# Nanobody mutations against a Dyadobacter copper chaperone

Target, a Dyadobacter copper chaperone (possibly one domain of it): MNDNLLNQAFILVFRTSINRKKDVRLLMPMLNACPEIINWHVDITDIDNVLRIESTHPDCLSVIEKIKQAGYMCEELNY

Starting nanobody, numbered sequentially along the chain: DVQLQASGGGSVQAGGSLRLSCVASQNISNFFIMGWYRQVPGSQRERVALIGELGTVYAGSVEGRFTISRDNAKNSIYLQMNNLKPEDSAVYYCRALGSTLYWGQGTQVTVSS

Predicted structure:
């Protein structure tokens, strides 16, 4: 019953400075533990190091703040 | 809520070593990322070293000389600083990232030539 009412996904896309495998390994457990993140991926080979998040919420402000506090640039990409 | 207390700073000659400690008021096993930052007056705080479950990250200027470690049984993280240089002089802060974010108290490190 409630699964259909909660089956909404928002795609959030960010330009970042997460550009090495060790940066992803540092952040991975924190991202995996976030309950509003369904899936995430960082393309470290992309010039913008794009972080793509499938989220149950239209924003991920607390997660983005943590990424910034870890010393990474993280800027929303708008289309 | 977690409080962090940094200690172990002091004055040393260039080439010397120091070990910083950061003790938390609560169990640190729930924090995904913890680490050390430093600040020279008039500058922004800079990342020195971070430790997570799957690895560590260091500032390029300290890699190979500094080692971060974590001991959950003692609710502590440490920064072993070897081959210290005058450029390493700063106030060092510890921090826990995760569900609760707090700055630790700073500890002064002074390296003389």
């Amino acid at each position: 019953m409630n699964d259909n009412l909660l089956n909404q996904a928002f795609i959030l896309v960010f330009r970042t400075s997460i550009n090495r495998k060790k940066d992803v390994r540092l952040l991975m457990p924190m991202l995996n533990a976030c309950p509003e993140i369904i899936n995430w991926h960082v393309d470290i080979t992309d010039i913008d190091n794009v972080l793509r998040i499938e989220s149950t919420h239209p924003d991920c402000l607390s997660v983005i703040e943590k990424i910034k506090q870890a010393g990474y640039m993280c800027e929303e990409l708008n289309y | 809520d977690v409080q962090l207390q940094a200690s172990g700073g002091g004055s040393v000659q260039a080439g010397g070593s120091l070990r910083l400690s950061c003790v938390a008021s609560q169990n640190i096993s729930n924090f995904f990322i913890m680490g050390w930052y430093r600040q020279v007056p008039g500058s922004q705080r800079e990342r020195v070293a971070l430790i997570g479950e799957l690895g560590t990250v260091y500032a390029g200027s300290v890699e190979g000389r500094f080692t971060i470690s974590r001991d959950n049984a003692k609710n502590s993280i440490y920064l072993q600083m070897n081959n210290l240089k005058p450029e390493d002089s700063a106030v060092y802060y510890c921090r826990a990232l995760g569900s609760t974010l707090y700055w630790g108290q700073g500890t002064q490190v002074t390296v003389s030539s």

All structures and binding outcomes here are computed rather than measured.

## Trial 1

The reference is the best design so far, initially the starting nanobody. What does V57H in its CDR2 do?

Result: The mutation is predicted to be very harmful. V57 packs against the target's helical K22 and L26, whereas the variant cannot be placed reliably. A larger, more polar ring may fit poorly here.

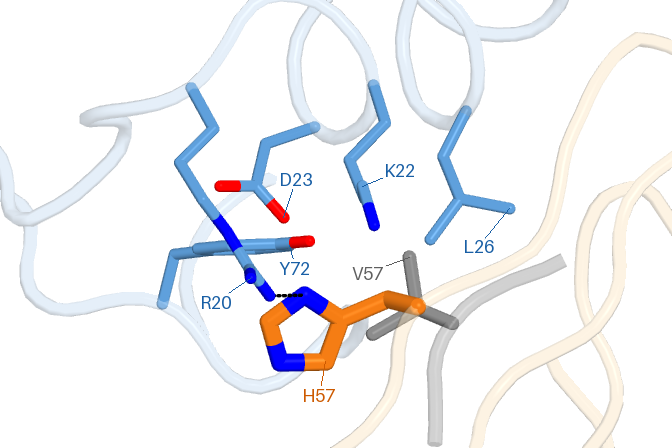
V57H near target K22 and L26, with the old side chain gray, the new one orange and target residues blue. In every panel, a dashed line is a polar contact in that particular model; the text counts only contacts that most of the models share.

## Trial 2

How does L101F in CDR3 fare?

Result: Predicted binding is improved. Leucine only grazes target Q69, while phenylalanine lies against E65, K66 and Q69, and binder I33 gains contact with target M30. The broad ring probably covers the hydrocarbon portions of these polar helix residues. L101F becomes part of the reference.

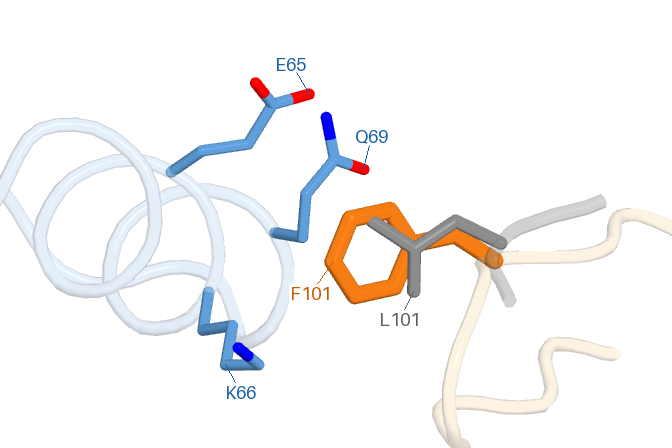
L101F beside target E65, K66 and Q69.

## Trial 3

What follows from F101M at the same position?

Result: Predicted binding is sharply reduced. Methionine keeps target Q69 but loses E65 and K66, despite added contacts between binder R95 and Q69. A flexible chain seems a poor substitute for a flat ring.

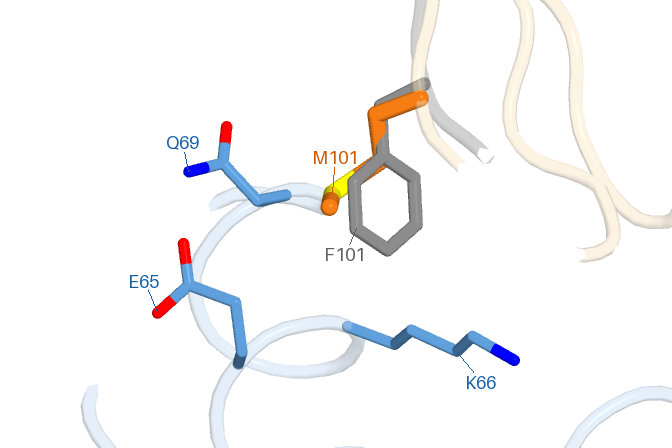
F101M with target E65, K66 and Q69.

## Trial 4

What is the effect of F32I in CDR1?

Result: The change is predicted to be very harmful. F32 rests on the target's nonpolar P29, M30 and A33, and with isoleucine no dependable complex emerges. Hydrophobicity alone appears insufficient without the ring's reach.

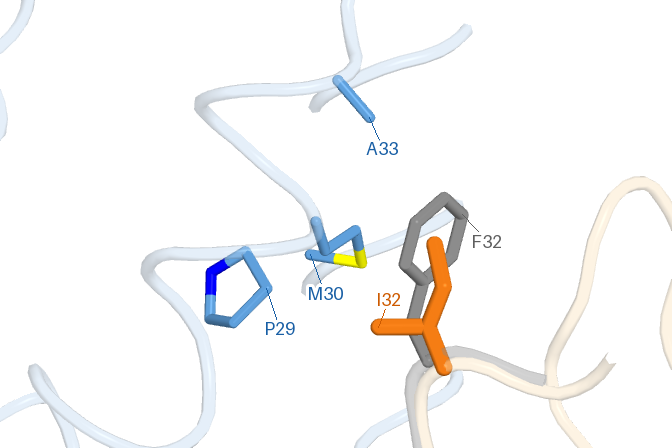
F32I near target P29, M30 and A33.

## Trial 5

How does Y58S in CDR2 compare with the reference?

Result: Predicted binding is essentially unchanged. Tyrosine and serine both merely brush R20 in a target loop, so the ring probably contributes little. The reference keeps Y58.

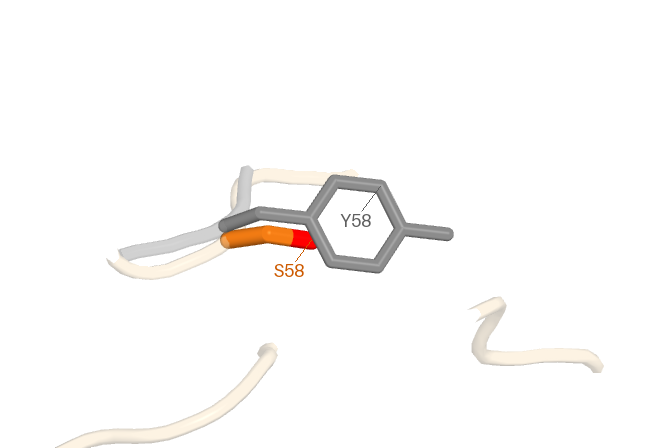
Y58S, with no target residue close enough to draw.

## Trial 6

What does E53Y do in CDR2?

Result: It is predicted to be harmful. Tyrosine settles against target P29, which glutamate hardly reaches, and binder R95 gains a hydrogen bond to the target's Q69 backbone. Binder I33 loses target M30, but the contacts do not clearly explain the decline.

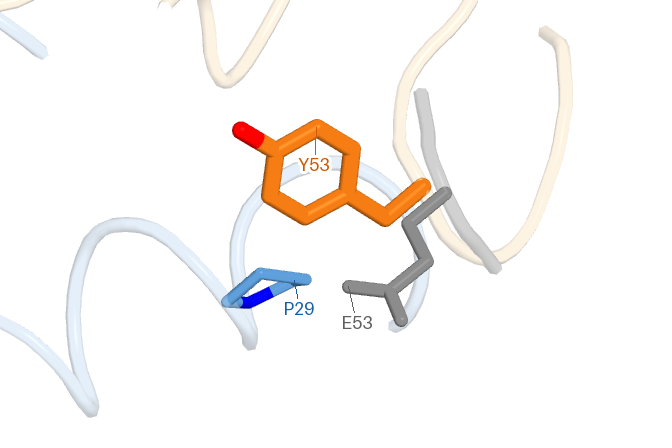
E53Y beside target P29.

## Trial 7

How does the neighboring mutation L54N fare?

Result: Predicted binding is reduced. Leucine sits against R25, M28 and P29 on a target helix. Asparagine retains R25 and P29 and hydrogen-bonds to the R25 backbone, but loses M28. Binder R47 also loses its bond to the target's A70 backbone. The new polar contact apparently cannot replace nonpolar packing.

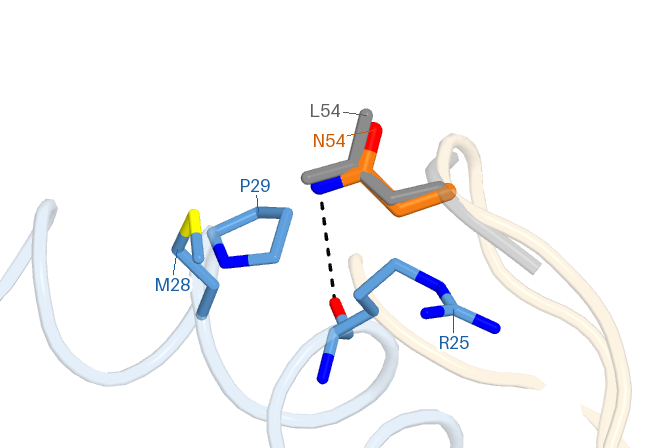
L54N with target R25, M28 and P29.

## Trial 8

What happens with L54G, which removes the side chain?

Result: This is predicted to be harmful. Glycine gives up target M28 and P29 and scarcely reaches R25, while binder L50 loses target A70. Leucine's bulk may help seat the surrounding loop.

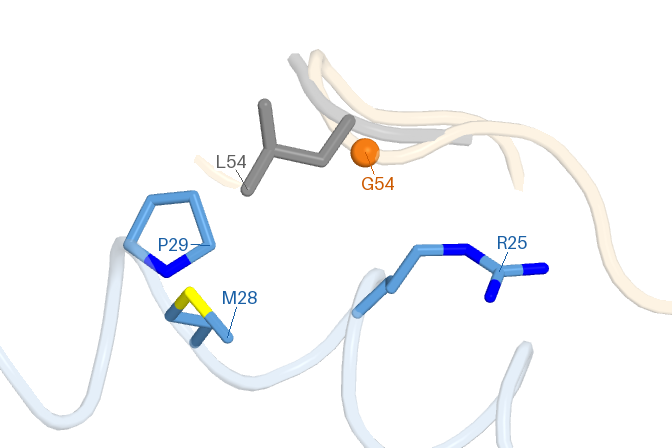
L54G near target R25, M28 and P29.

## Trial 9

What is the effect of I51W in CDR2?

Result: Predicted binding is reduced. Tryptophan, like isoleucine, only skims target L26, so the added size brings no new packing there. Direct contacts leave the decline unexplained, though the large ring could disturb the nanobody's own structure.

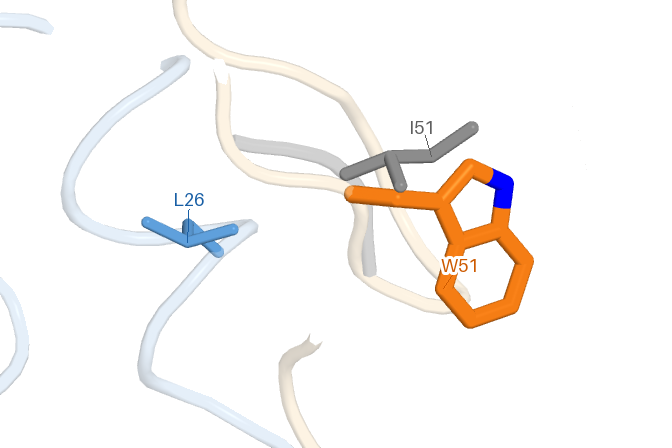
I51W near target L26.

## Trial 10

How does L54A compare with the reference?

Result: Alanine is predicted to be very harmful. It holds target R25 but not M28 or P29, and binder R47 and L50 lose their contacts with target A70. New hydrogen bonds elsewhere evidently do not compensate. Why alanine fares worse than glycine is unclear.

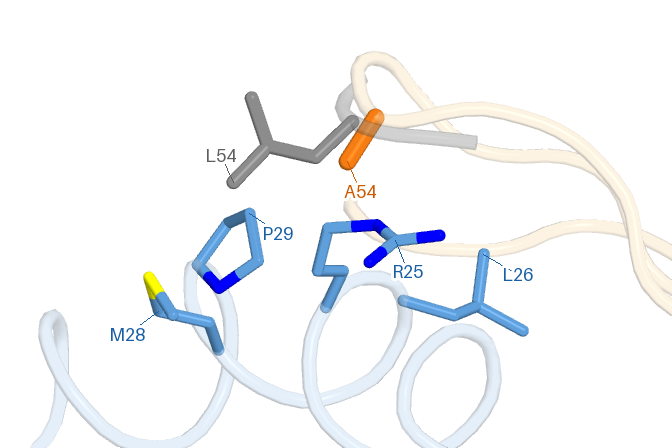
L54A with target R25, L26, M28 and P29.

## Trial 11

What follows from G52V in CDR2?

Result: Predicted binding is greatly reduced. G52 lies at the edge of contact with target L26, and the valine variant has no reliable binding arrangement. A branched side chain may crowd the helix or prevent a backbone shape that glycine allows.

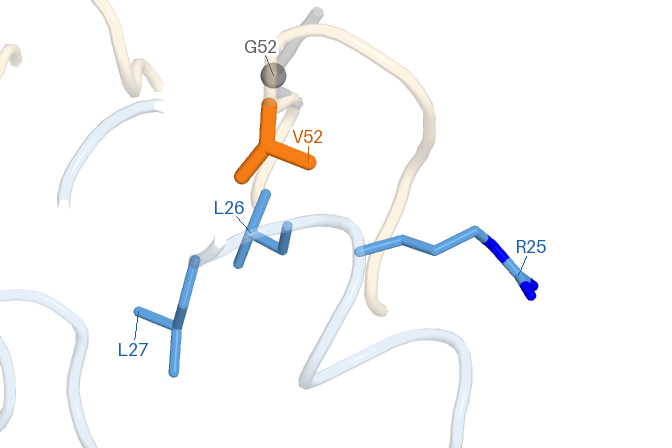
G52V laid onto the earlier design's pose, near target R25, L26 and L27.

## Trial 12

What does L54D do by introducing a negative charge?

Result: The mutation is predicted to be very harmful. Aspartate makes only glancing contact with target R25, forms no salt bridge and loses M28 and P29. A strongly hydrated carboxylate probably suits this largely nonpolar patch poorly.

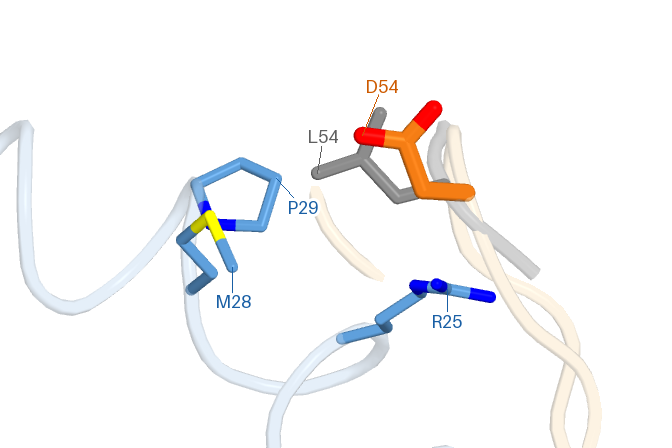
L54D near target R25, M28 and P29.

## Trial 13

How does the small, polar replacement L54T fare?

Result: Predicted binding is strongly reduced. Like asparagine, threonine touches target R25 and P29 and bonds to the R25 backbone, but misses M28. Binder E63 gains a salt bridge to target R20, while binder F101 loses target E65. Every replacement tried at position 54 loses M28, suggesting that leucine's reach matters.

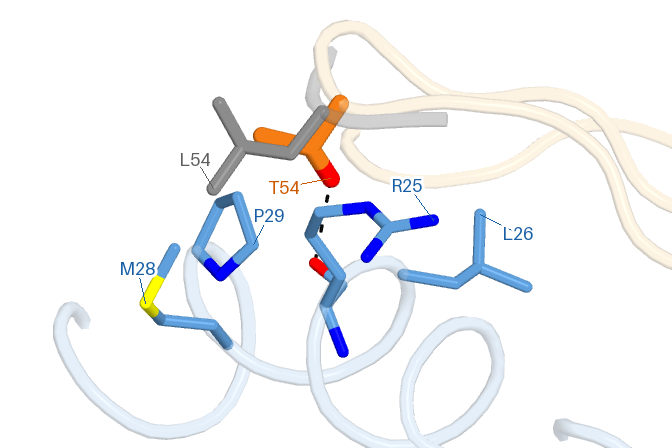
L54T with target R25, L26, M28 and P29.

## Trial 14

What is the effect of Y58E in CDR2?

Result: It is predicted to be very harmful. The light touch of Y58 on target R20 gives way to a complex that cannot be modelled with confidence. Since serine is tolerated, the added charge is a likelier cause than the missing ring, although the contacts reveal no mechanism.

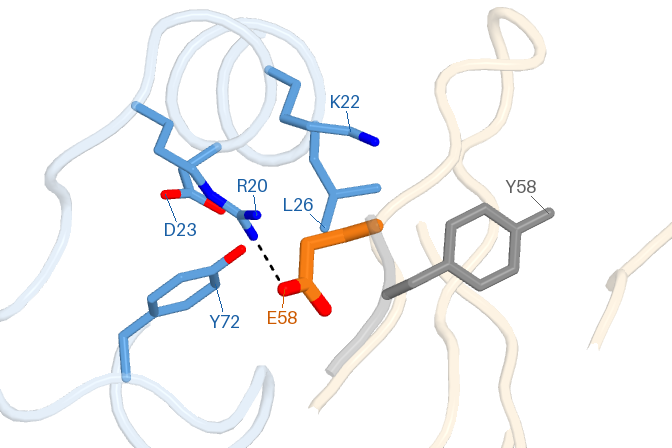
Y58E near target R20, K22 and D23.

## Trial 15

What happens with G55F in CDR2?

Result: Predicted binding is severely reduced. G55 just brushes target L26, and with phenylalanine the nanobody finds no dependable placement. As at position 52, the loop may need glycine's small size or backbone freedom.

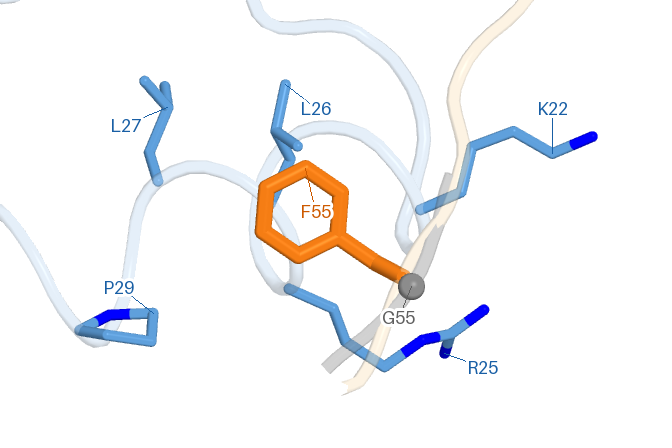
G55F laid onto the earlier design's pose, near target R25, L26 and P29.

## Trial 16

How does F101I in CDR3 compare with the reference?

Result: The swap is predicted to be harmful. Isoleucine reaches target Q69 but not E65 or K66. Binder Y37 and R47 also lose their hydrogen bonds to the target's Q69 and A70 backbone, though others form. An aliphatic chain again seems to cover too little of the helix.

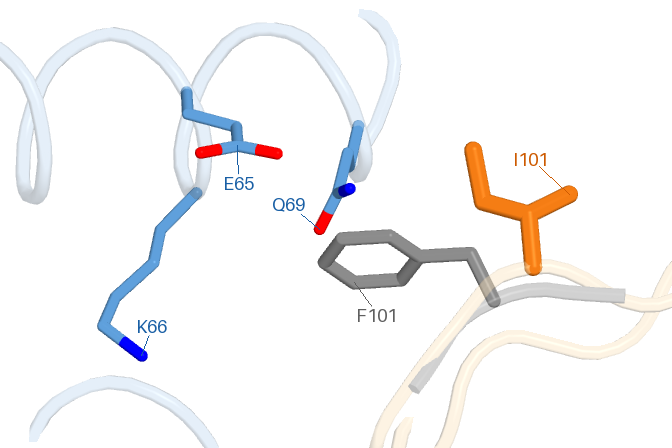
F101I beside target E65, K66 and Q69.

## Trial 17

What does F32T do in CDR1?

Result: Predicted binding is much reduced. Threonine keeps target M30 but loses P29 and A33. Together with F32I, this suggests that a smaller, branched side chain cannot stand in for the aromatic ring.

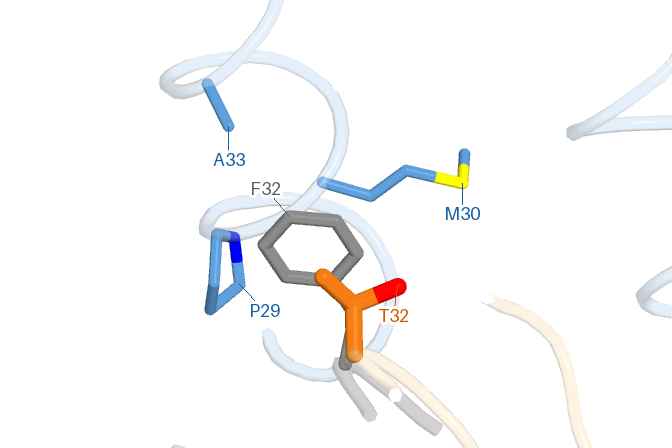
F32T with target P29, M30 and A33.

## Trial 18

What follows from placing a positive charge in CDR3 with F101R?

Result: Arginine is predicted to be harmful. It makes no lasting contact with the target, even with acidic E65, so the ring's packing disappears. Binder R95 also loses its hydrogen bond to target Q69, while the binder's G98 backbone gains one. This site appears to favor a flat surface over a charge.

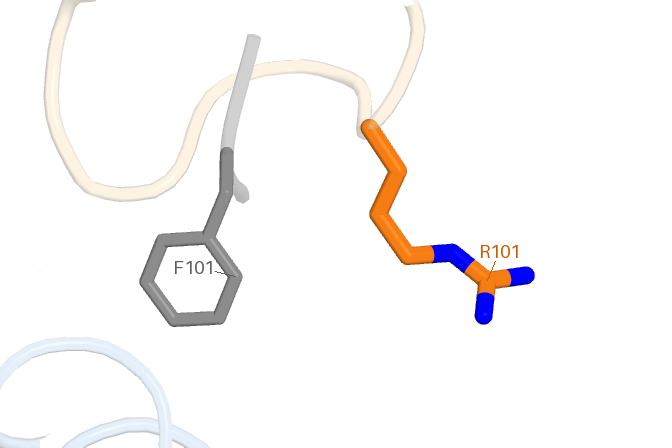
F101R, with the old binder laid onto the new pose and no target residue close enough to draw.

## Trial 19

How does I33L in CDR1 fare?

Result: The mutation is predicted to be helpful. Leucine keeps target L26 and gives up M30, so that contact, lost in many earlier trials, is evidently dispensable. Neighboring binder F32 leaves target P29 and A33, stays on M30 and gains K66. Leucine's different branching may let the ring settle more favorably. I33L joins the reference.

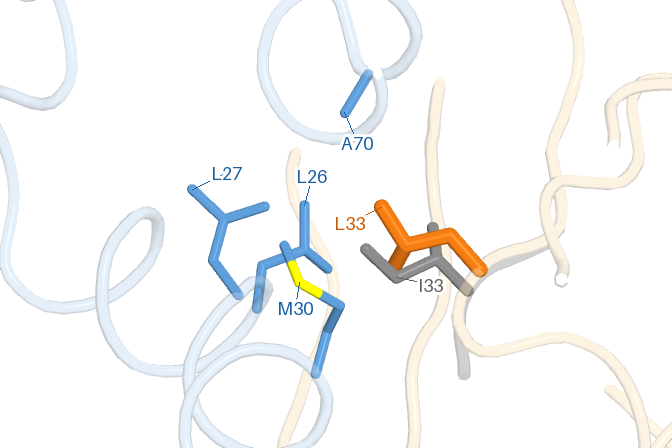
I33L with target L26, L27, M30 and A70.

## What the target wants from a binder

The best design carries L101F and I33L, has a confidently modelled interface and is predicted to bind better than the starting nanobody.

Final sequence: DVQLQASGGGSVQAGGSLRLSCVASQNISNFFLMGWYRQVPGSQRERVALIGELGTVYAGSVEGRFTISRDNAKNSIYLQMNNLKPEDSAVYYCRALGSTFYWGQGTQVTVSS

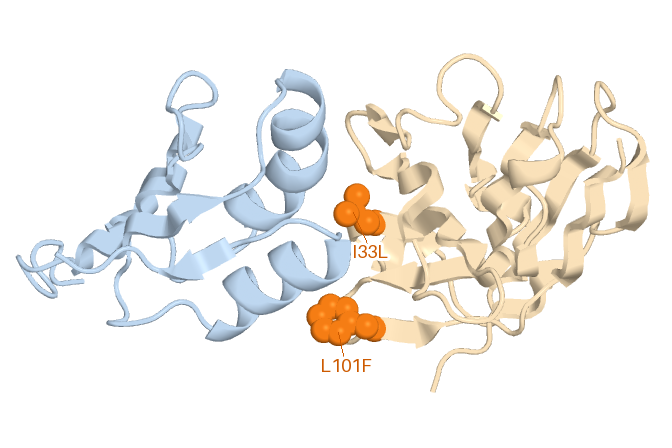
The final complex, with the target pale blue, the binder pale orange and side chains that differ from the start as orange spheres.

The predictions favor nonpolar coverage of the target's helices. Aromatic rings suit binder position 32, against target M30 and K66, and position 101, against target E65, K66 and Q69. Leucine is preferred at binder position 54, spanning target R25, M28 and P29, and at position 33, on target L26. Compact binder V57 suits target K22 and L26.

The final model also retains contacts never tested by mutation. Binder L50 and L97 both touch target A70, binder Y37 and R95 hydrogen-bond to target Q69, binder R47 bonds to target A70 and Y72, and binder E63 pairs with target K22.

The predictions argue against bulky additions at binder positions 51, 52, 53, 55 and 57, against shrinking F32 or L54, and against the charges tried at 54, 58 and 101. Extra hydrogen bonds do not appear to make up for lost nonpolar packing.